# Substitutions in a minibinder against a CarD-like RNAP-interacting domain

The surface covered by the binder centred on an exposed β-strand of the target, flanked by aromatic side chains and polar loops. The target was a CarD-like/TRCF RNAP-interacting domain-containing protein from a Chloroflexota bacterium, and the binder had 74 residues. All structures and outcomes were computed, with each substitution's effect inferred from a predicted interface rather than measured.

Target sequence: MQFKVGDQVIHLNHGIGQIMAIEEKQFGGAEARLFYSIVIERSTVWVPVTAEATSQLRLLVSKKALAEYRNLLRSRPAPLNPDKRQRSLELTSRLRFGSFEVQCEVMRDLAAAGWPKPLGSVDAALLRKVQDSICQEWAKVEGISVAEAAQEIAELLQENRRLYDFQKIASAK

Starting binder: MKEKLDLTEEEKEFLKKFLEEVESGNVPLHMIRIDGLVVYAVIDDGKPEITVIEDGTKKATFNSYEEFKKYLEQ

The binder's first strand paired with the target's at T44 and W46. Each design was built on, and compared with, the best one so far, called the incumbent.

## 1. F14->Y/P28->A

Binder F14, in the first helix, rested against target S43, while loop residue P28 had no stable contact. Engineered into the starting design, the pair was predicted to loosen binding greatly. No reliable pose emerged. The added hydroxyl may have fitted poorly, or the loop may have needed proline's rigidity.

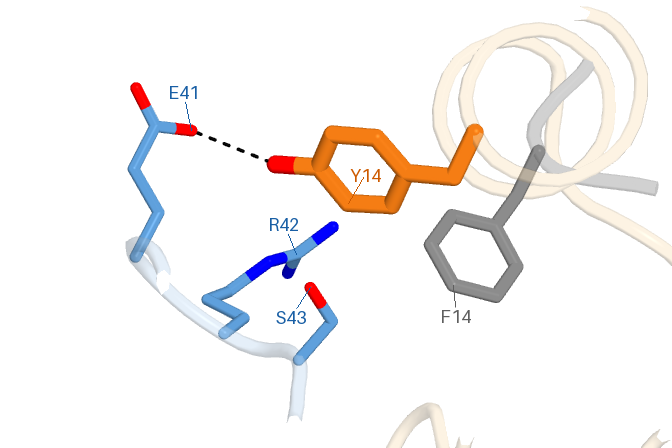
F14->Y near target E41, R42 and S43, with the old side chain gray, the new one orange and target residues blue. Here and below, any dashes link polar atoms that lie close in one sampled model; the text counts only contacts that most of the models share.

## 2. H30->L/I34->L

Both positions lay in the binder's first strand, where H30 made no lasting contact and I34 grazed target R42. Once the leucines were introduced, the binder became a tighter one in the model, and the new incumbent.

L34 packed against target R42, perhaps because leucine's shape better suited arginine's aliphatic stem, while L30 still lacked a steady partner. Binder E21, I32 and V42 gained contacts with target N13, H14 and F27 respectively, and binder F14 and V27 lost theirs. Neither substitution could be credited alone.

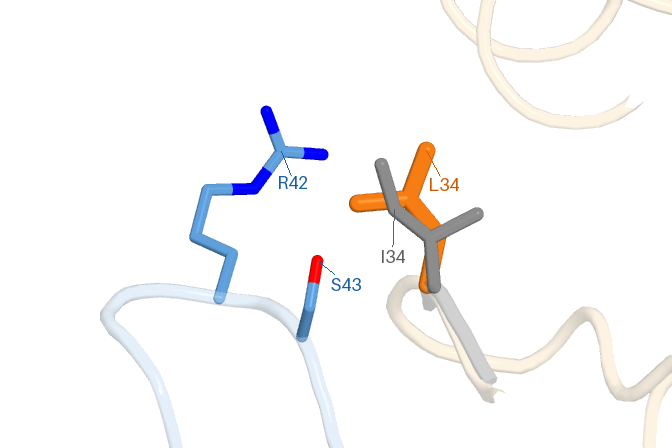
I34->L beside target R42 and S43.

## 3. M31->F/Y40->H

Binder M31 lay against target K25, F27 and W46 and shared a backbone hydrogen bond with W46. Y40, on the second strand, also leaned on target F27. Our model estimated that the substitutions sharply diminished binding. It could not place the binder confidently. A rigid ring may have fitted worse than flexible methionine, and histidine offered a smaller, more polar face than tyrosine.

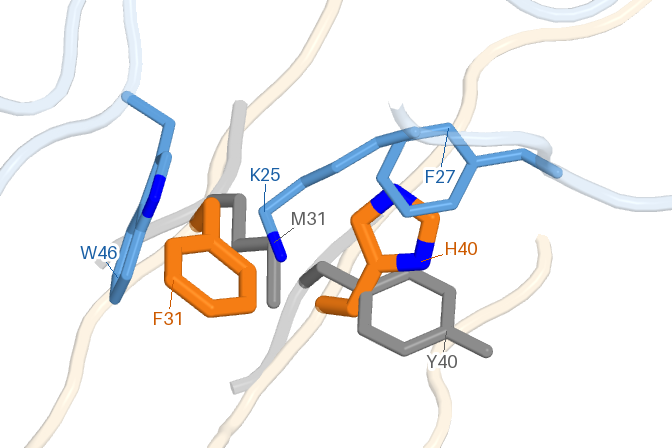
M31->F/Y40->H overlaid on the incumbent's pose, with target K25, F27 and W46.

## 4. I32->T/R33->H/D35->A/V42->R

Binder I32 touched target H14 and V45, while binder R33 hydrogen-bonded to T44 and packed on T44 and W46. Binder D35 formed a salt bridge with target R42, and binder V42 touched F27. According to the prediction, this set made the binder far worse at holding the target. The pose was uncertain, plausibly because hydrophobic packing and a charge pair were disturbed together.

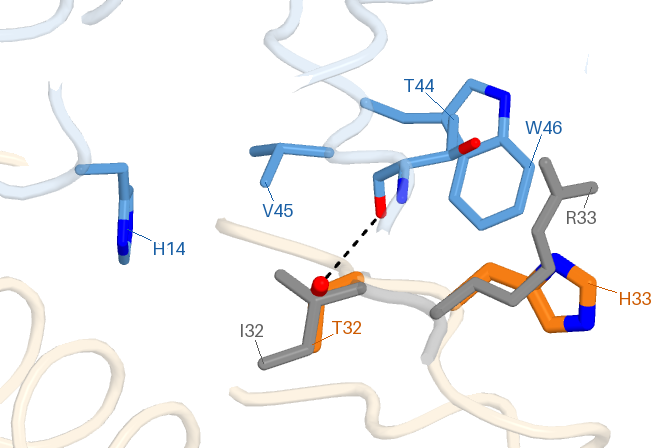
I32->T/R33->H with target H14, T44, V45 and W46.

## 5. L34->D/Y40->H

Binder L34 rested on target R42, and Y40 on target F27. Set against the incumbent, this variant was a much weaker predicted binder. It had no dependable pose. Although aspartate could in principle pair with arginine, it removed nonpolar surface and is a poor strand former. Y40->H could equally have been responsible.

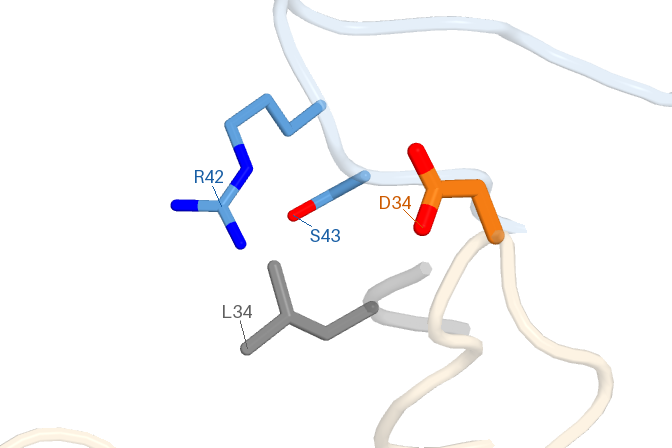
L34->D overlaid on the incumbent's pose, with target R42 and S43.

## 6. E10->Q/Y40->L

Binder E10, in the first helix, formed a salt bridge with target R42, and Y40 covered target F27. Built into the incumbent, the pair loosened modelled binding considerably. Q10 still hydrogen-bonded to R42, and L40 still touched F27. Losing the charge or the aromatic ring probably made those contacts less favorable.

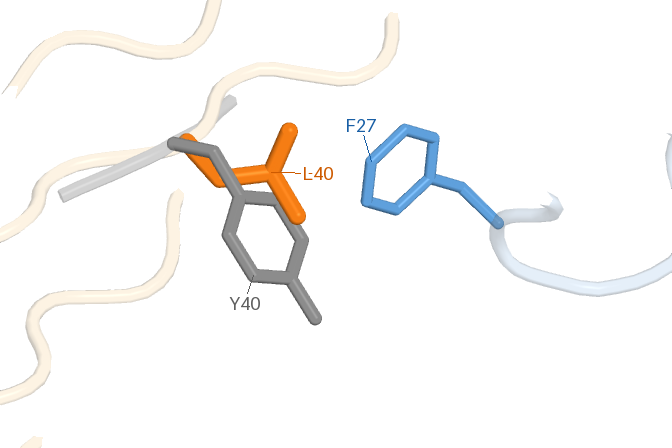
Y40->L against target F27.

## 7. L29->F/I32->R/R33->Y/D35->Y

Binder L29 packed against target F27 and F35. Further along, binder I32 met target H14 and V45, R33 met T44 and W46, and D35 paired with R42. With these substitutions, the binder was expected to be far weaker. No trustworthy complex formed in the model. The bulkier residues may have crowded the paired strands, and tyrosine could not replace the salt bridge.

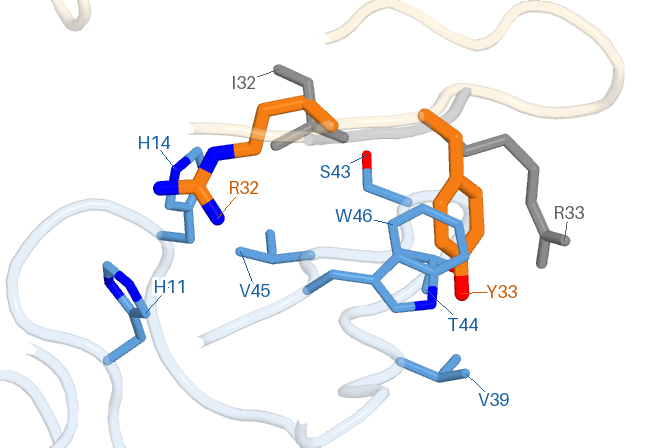
I32->R/R33->Y overlaid on the incumbent's pose, with target H11, H14, V39 and S43 through W46.

## 8. M31->W/Y40->H

Binder M31 nestled among target K25, F27 and W46, with Y40 also on F27. Our model estimated that the pair greatly reduced binding. The binder's placement was unresolved. Tryptophan may have been too large, but Y40->H accompanied both aromatic replacements of M31, leaving the cause ambiguous.

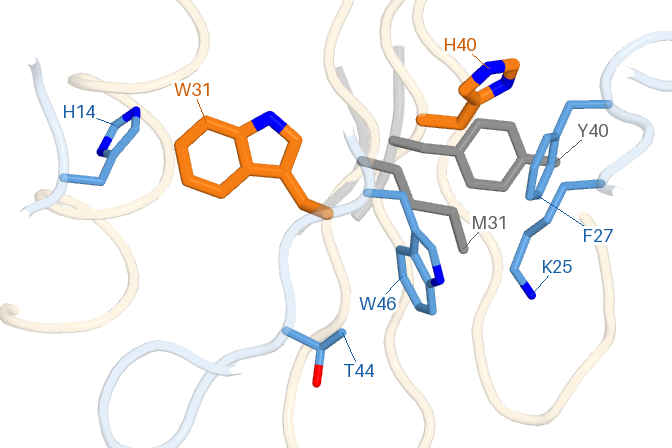
M31->W/Y40->H with target H14, K25, F27, T44 and W46.

## 9. E10->D/F14->L

Binder E10 paired with target R42, while F14 no longer had a consistent contact. The prediction made this binder much worse at holding the target.

D10 kept the salt bridge, and L14 brushed R42. Binder V27 gained target P48 and A53, and I32 gained S43. However, E21 lost its hydrogen bond to target N13, and both E21 and I32 stopped packing on H14. The smaller side chains may have shifted the helix, weakening its hold on that patch.

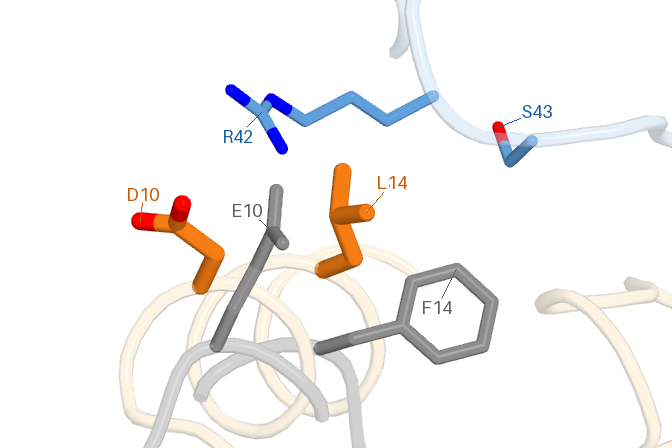
E10->D/F14->L near target R42 and S43.

## 10. I32->M/R33->Y

Binder I32 contacted target H14 and V45, and binder R33 lay along T44 and W46. Compared with the incumbent, the variant was computed to bind far more weakly. No convincing pose was found. Methionine lacked isoleucine's strand-favoring β-branch, and tyrosine may have been unable to reproduce arginine's hydrogen bonding to T44.

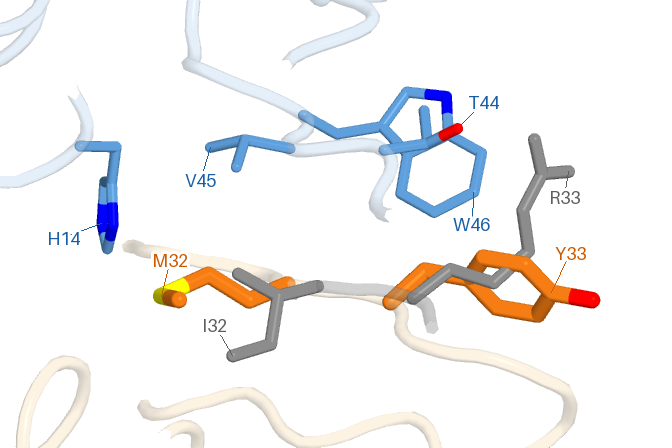
I32->M/R33->Y with target H14, T44, V45 and W46.

## 11. L29->W/M31->I/I32->T/L34->M

These first-strand residues faced much of the site: L29 touched target F27 and F35, M31 touched K25, F27 and W46, I32 touched H14 and V45, and L34 touched R42. Together, the substitutions were predicted to loosen binding severely. The model settled on no clear arrangement. Reshaping so much of the strand probably spoiled its fit.

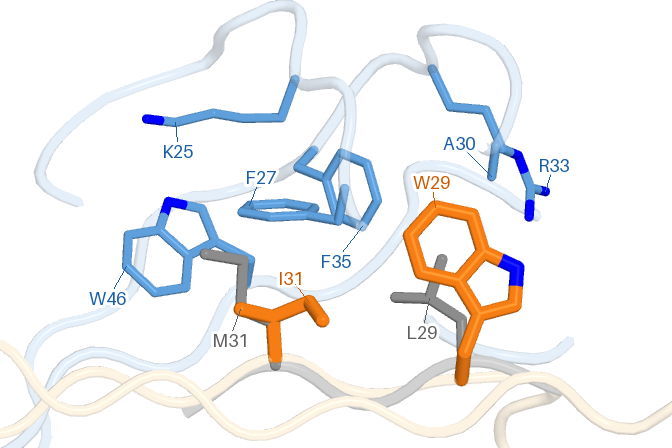
L29->W/M31->I with target K25, F27, A30, R33, F35 and W46.

## 12. K2->E/L29->A/G36->N/G56->K

Binder L29 packed on target F27 and F35, whereas loop residues K2, G36 and G56 had no regular contact. Once the substitutions were introduced, the binder became tighter in the prediction and took over as incumbent.

A29 kept only F35, and the new loop residues made no steady contacts. Binder P28 now packed against target R33 and P48, and V27 regained A53, although I32 lost H14. Alanine may have let the neighboring loop settle closer, but its effect was not isolated.

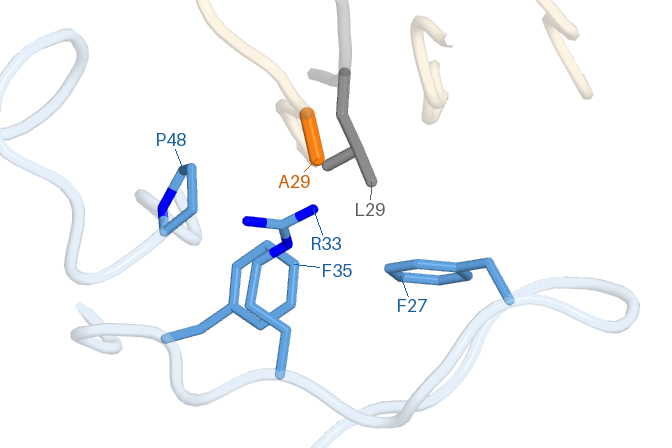
L29->A with target F27, R33, F35 and P48.

## 13. E21->D/G25->A/I32->K/D35->M

Binder E21 hydrogen-bonded to and packed against target N13 and H14, while G25, in the same helix, had no fixed partner. Binder I32 touched target V45, and D35 paired with R42. Our model estimated a steep drop in binding. It offered no credible pose. Likely contributors were aspartate's shorter reach, a charge beside V45 and removal of the salt bridge.

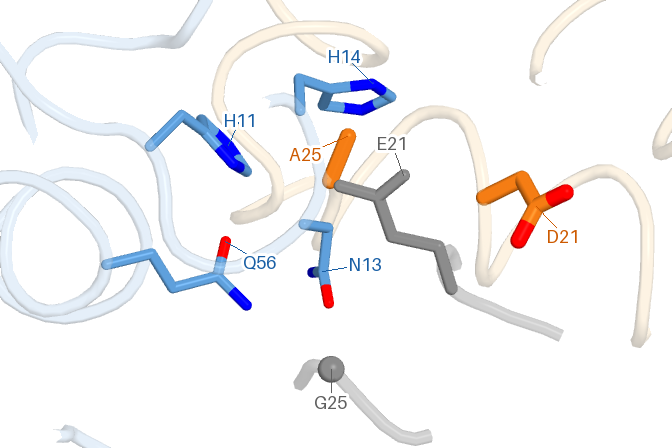
E21->D/G25->A overlaid on the incumbent's pose, with target H11, N13, H14 and Q56.

## 14. E21->N/V27->N

Binder E21 engaged target N13 and H14, and loop residue V27 rested on target A53. According to the prediction, the asparagines left the binder far less able to hold the target.

N21 kept only a hydrogen bond to H14, and N27 had no stable contact. The pose shifted: binder P28 left target R33 and P48 for Q56, L30 reached P48, and A29 lost F35. Asparagine was probably too short at one position and too polar at the other.

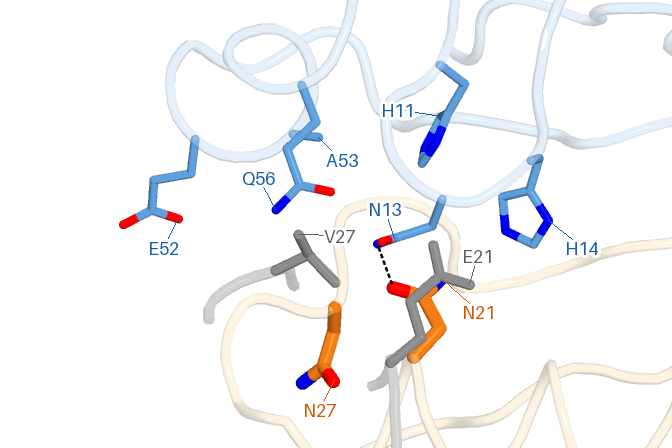
E21->N/V27->N with target H11, N13, H14, E52, A53 and Q56.

## 15. P28->L/L30->Y/I32->Q/Y40->I

Binder P28 packed against target R33, P48 and T50, and L30 skimmed V45 and W46. Binder I32 sat on target V45, and Y40 on F27. Set against the incumbent, the variant was a far weaker binder in the model. Its pose could not be established. Losing proline's constraint, placing an amide against valine or removing the ring beside F27 could each have contributed.

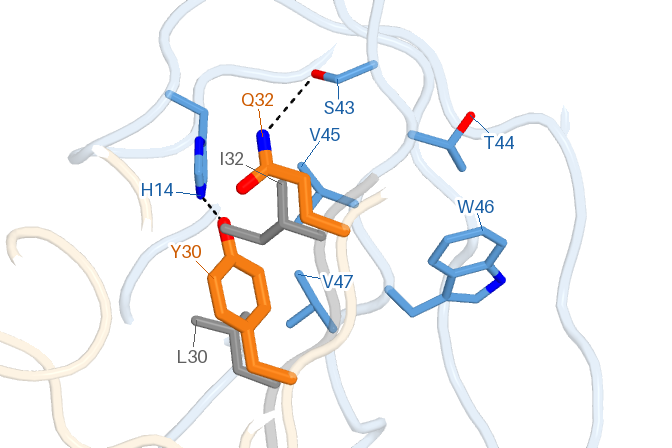
L30->Y/I32->Q with target H14 and S43 through V47.

## The resulting binder

Design 12 was the overall best, with a confidently modelled interface and far better predicted binding than the start. It carried K2->E/L29->A/H30->L/I34->L/G36->N/G56->K.

Final sequence: MEEKLDLTEEEKEFLKKFLEEVESGNVPALMIRLDNLVVYAVIDDGKPEITVIEDKTKKATFNSYEEFKKYLEQ

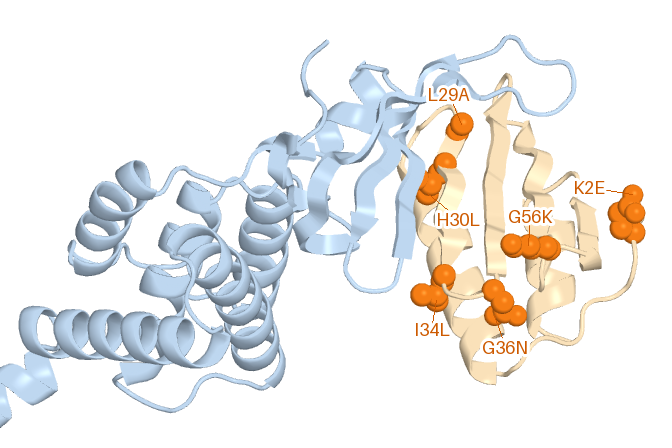
The final complex, with the target pale blue, the binder pale orange and side chains differing from the start as orange spheres.

## What the target wants

The predictions favored a binder strand paired with target T44 and W46. Along it, they favored flexible, nonpolar M31 against target K25, F27 and W46, β-branched I32 on V45, and hydrogen-bonding R33 at T44. Target R42 was best served by hydrophobic L34 and acidic D35, and target F27 by aromatic Y40 and nonpolar V42.

Around that core, the preferred binder had long, acidic E21 at target N13 and H14, and compact V27, P28 and A29 against the patch formed by target R33, F35, P48, T50 and A53.

The predictions disfavored designs with bulky rings at binder positions 29, 31 or 33, polar residues at 27 or 32, shorter side chains at 21, or replacements of E10, D35 or Y40. Because every design combined substitutions, these single-position preferences remain inferences.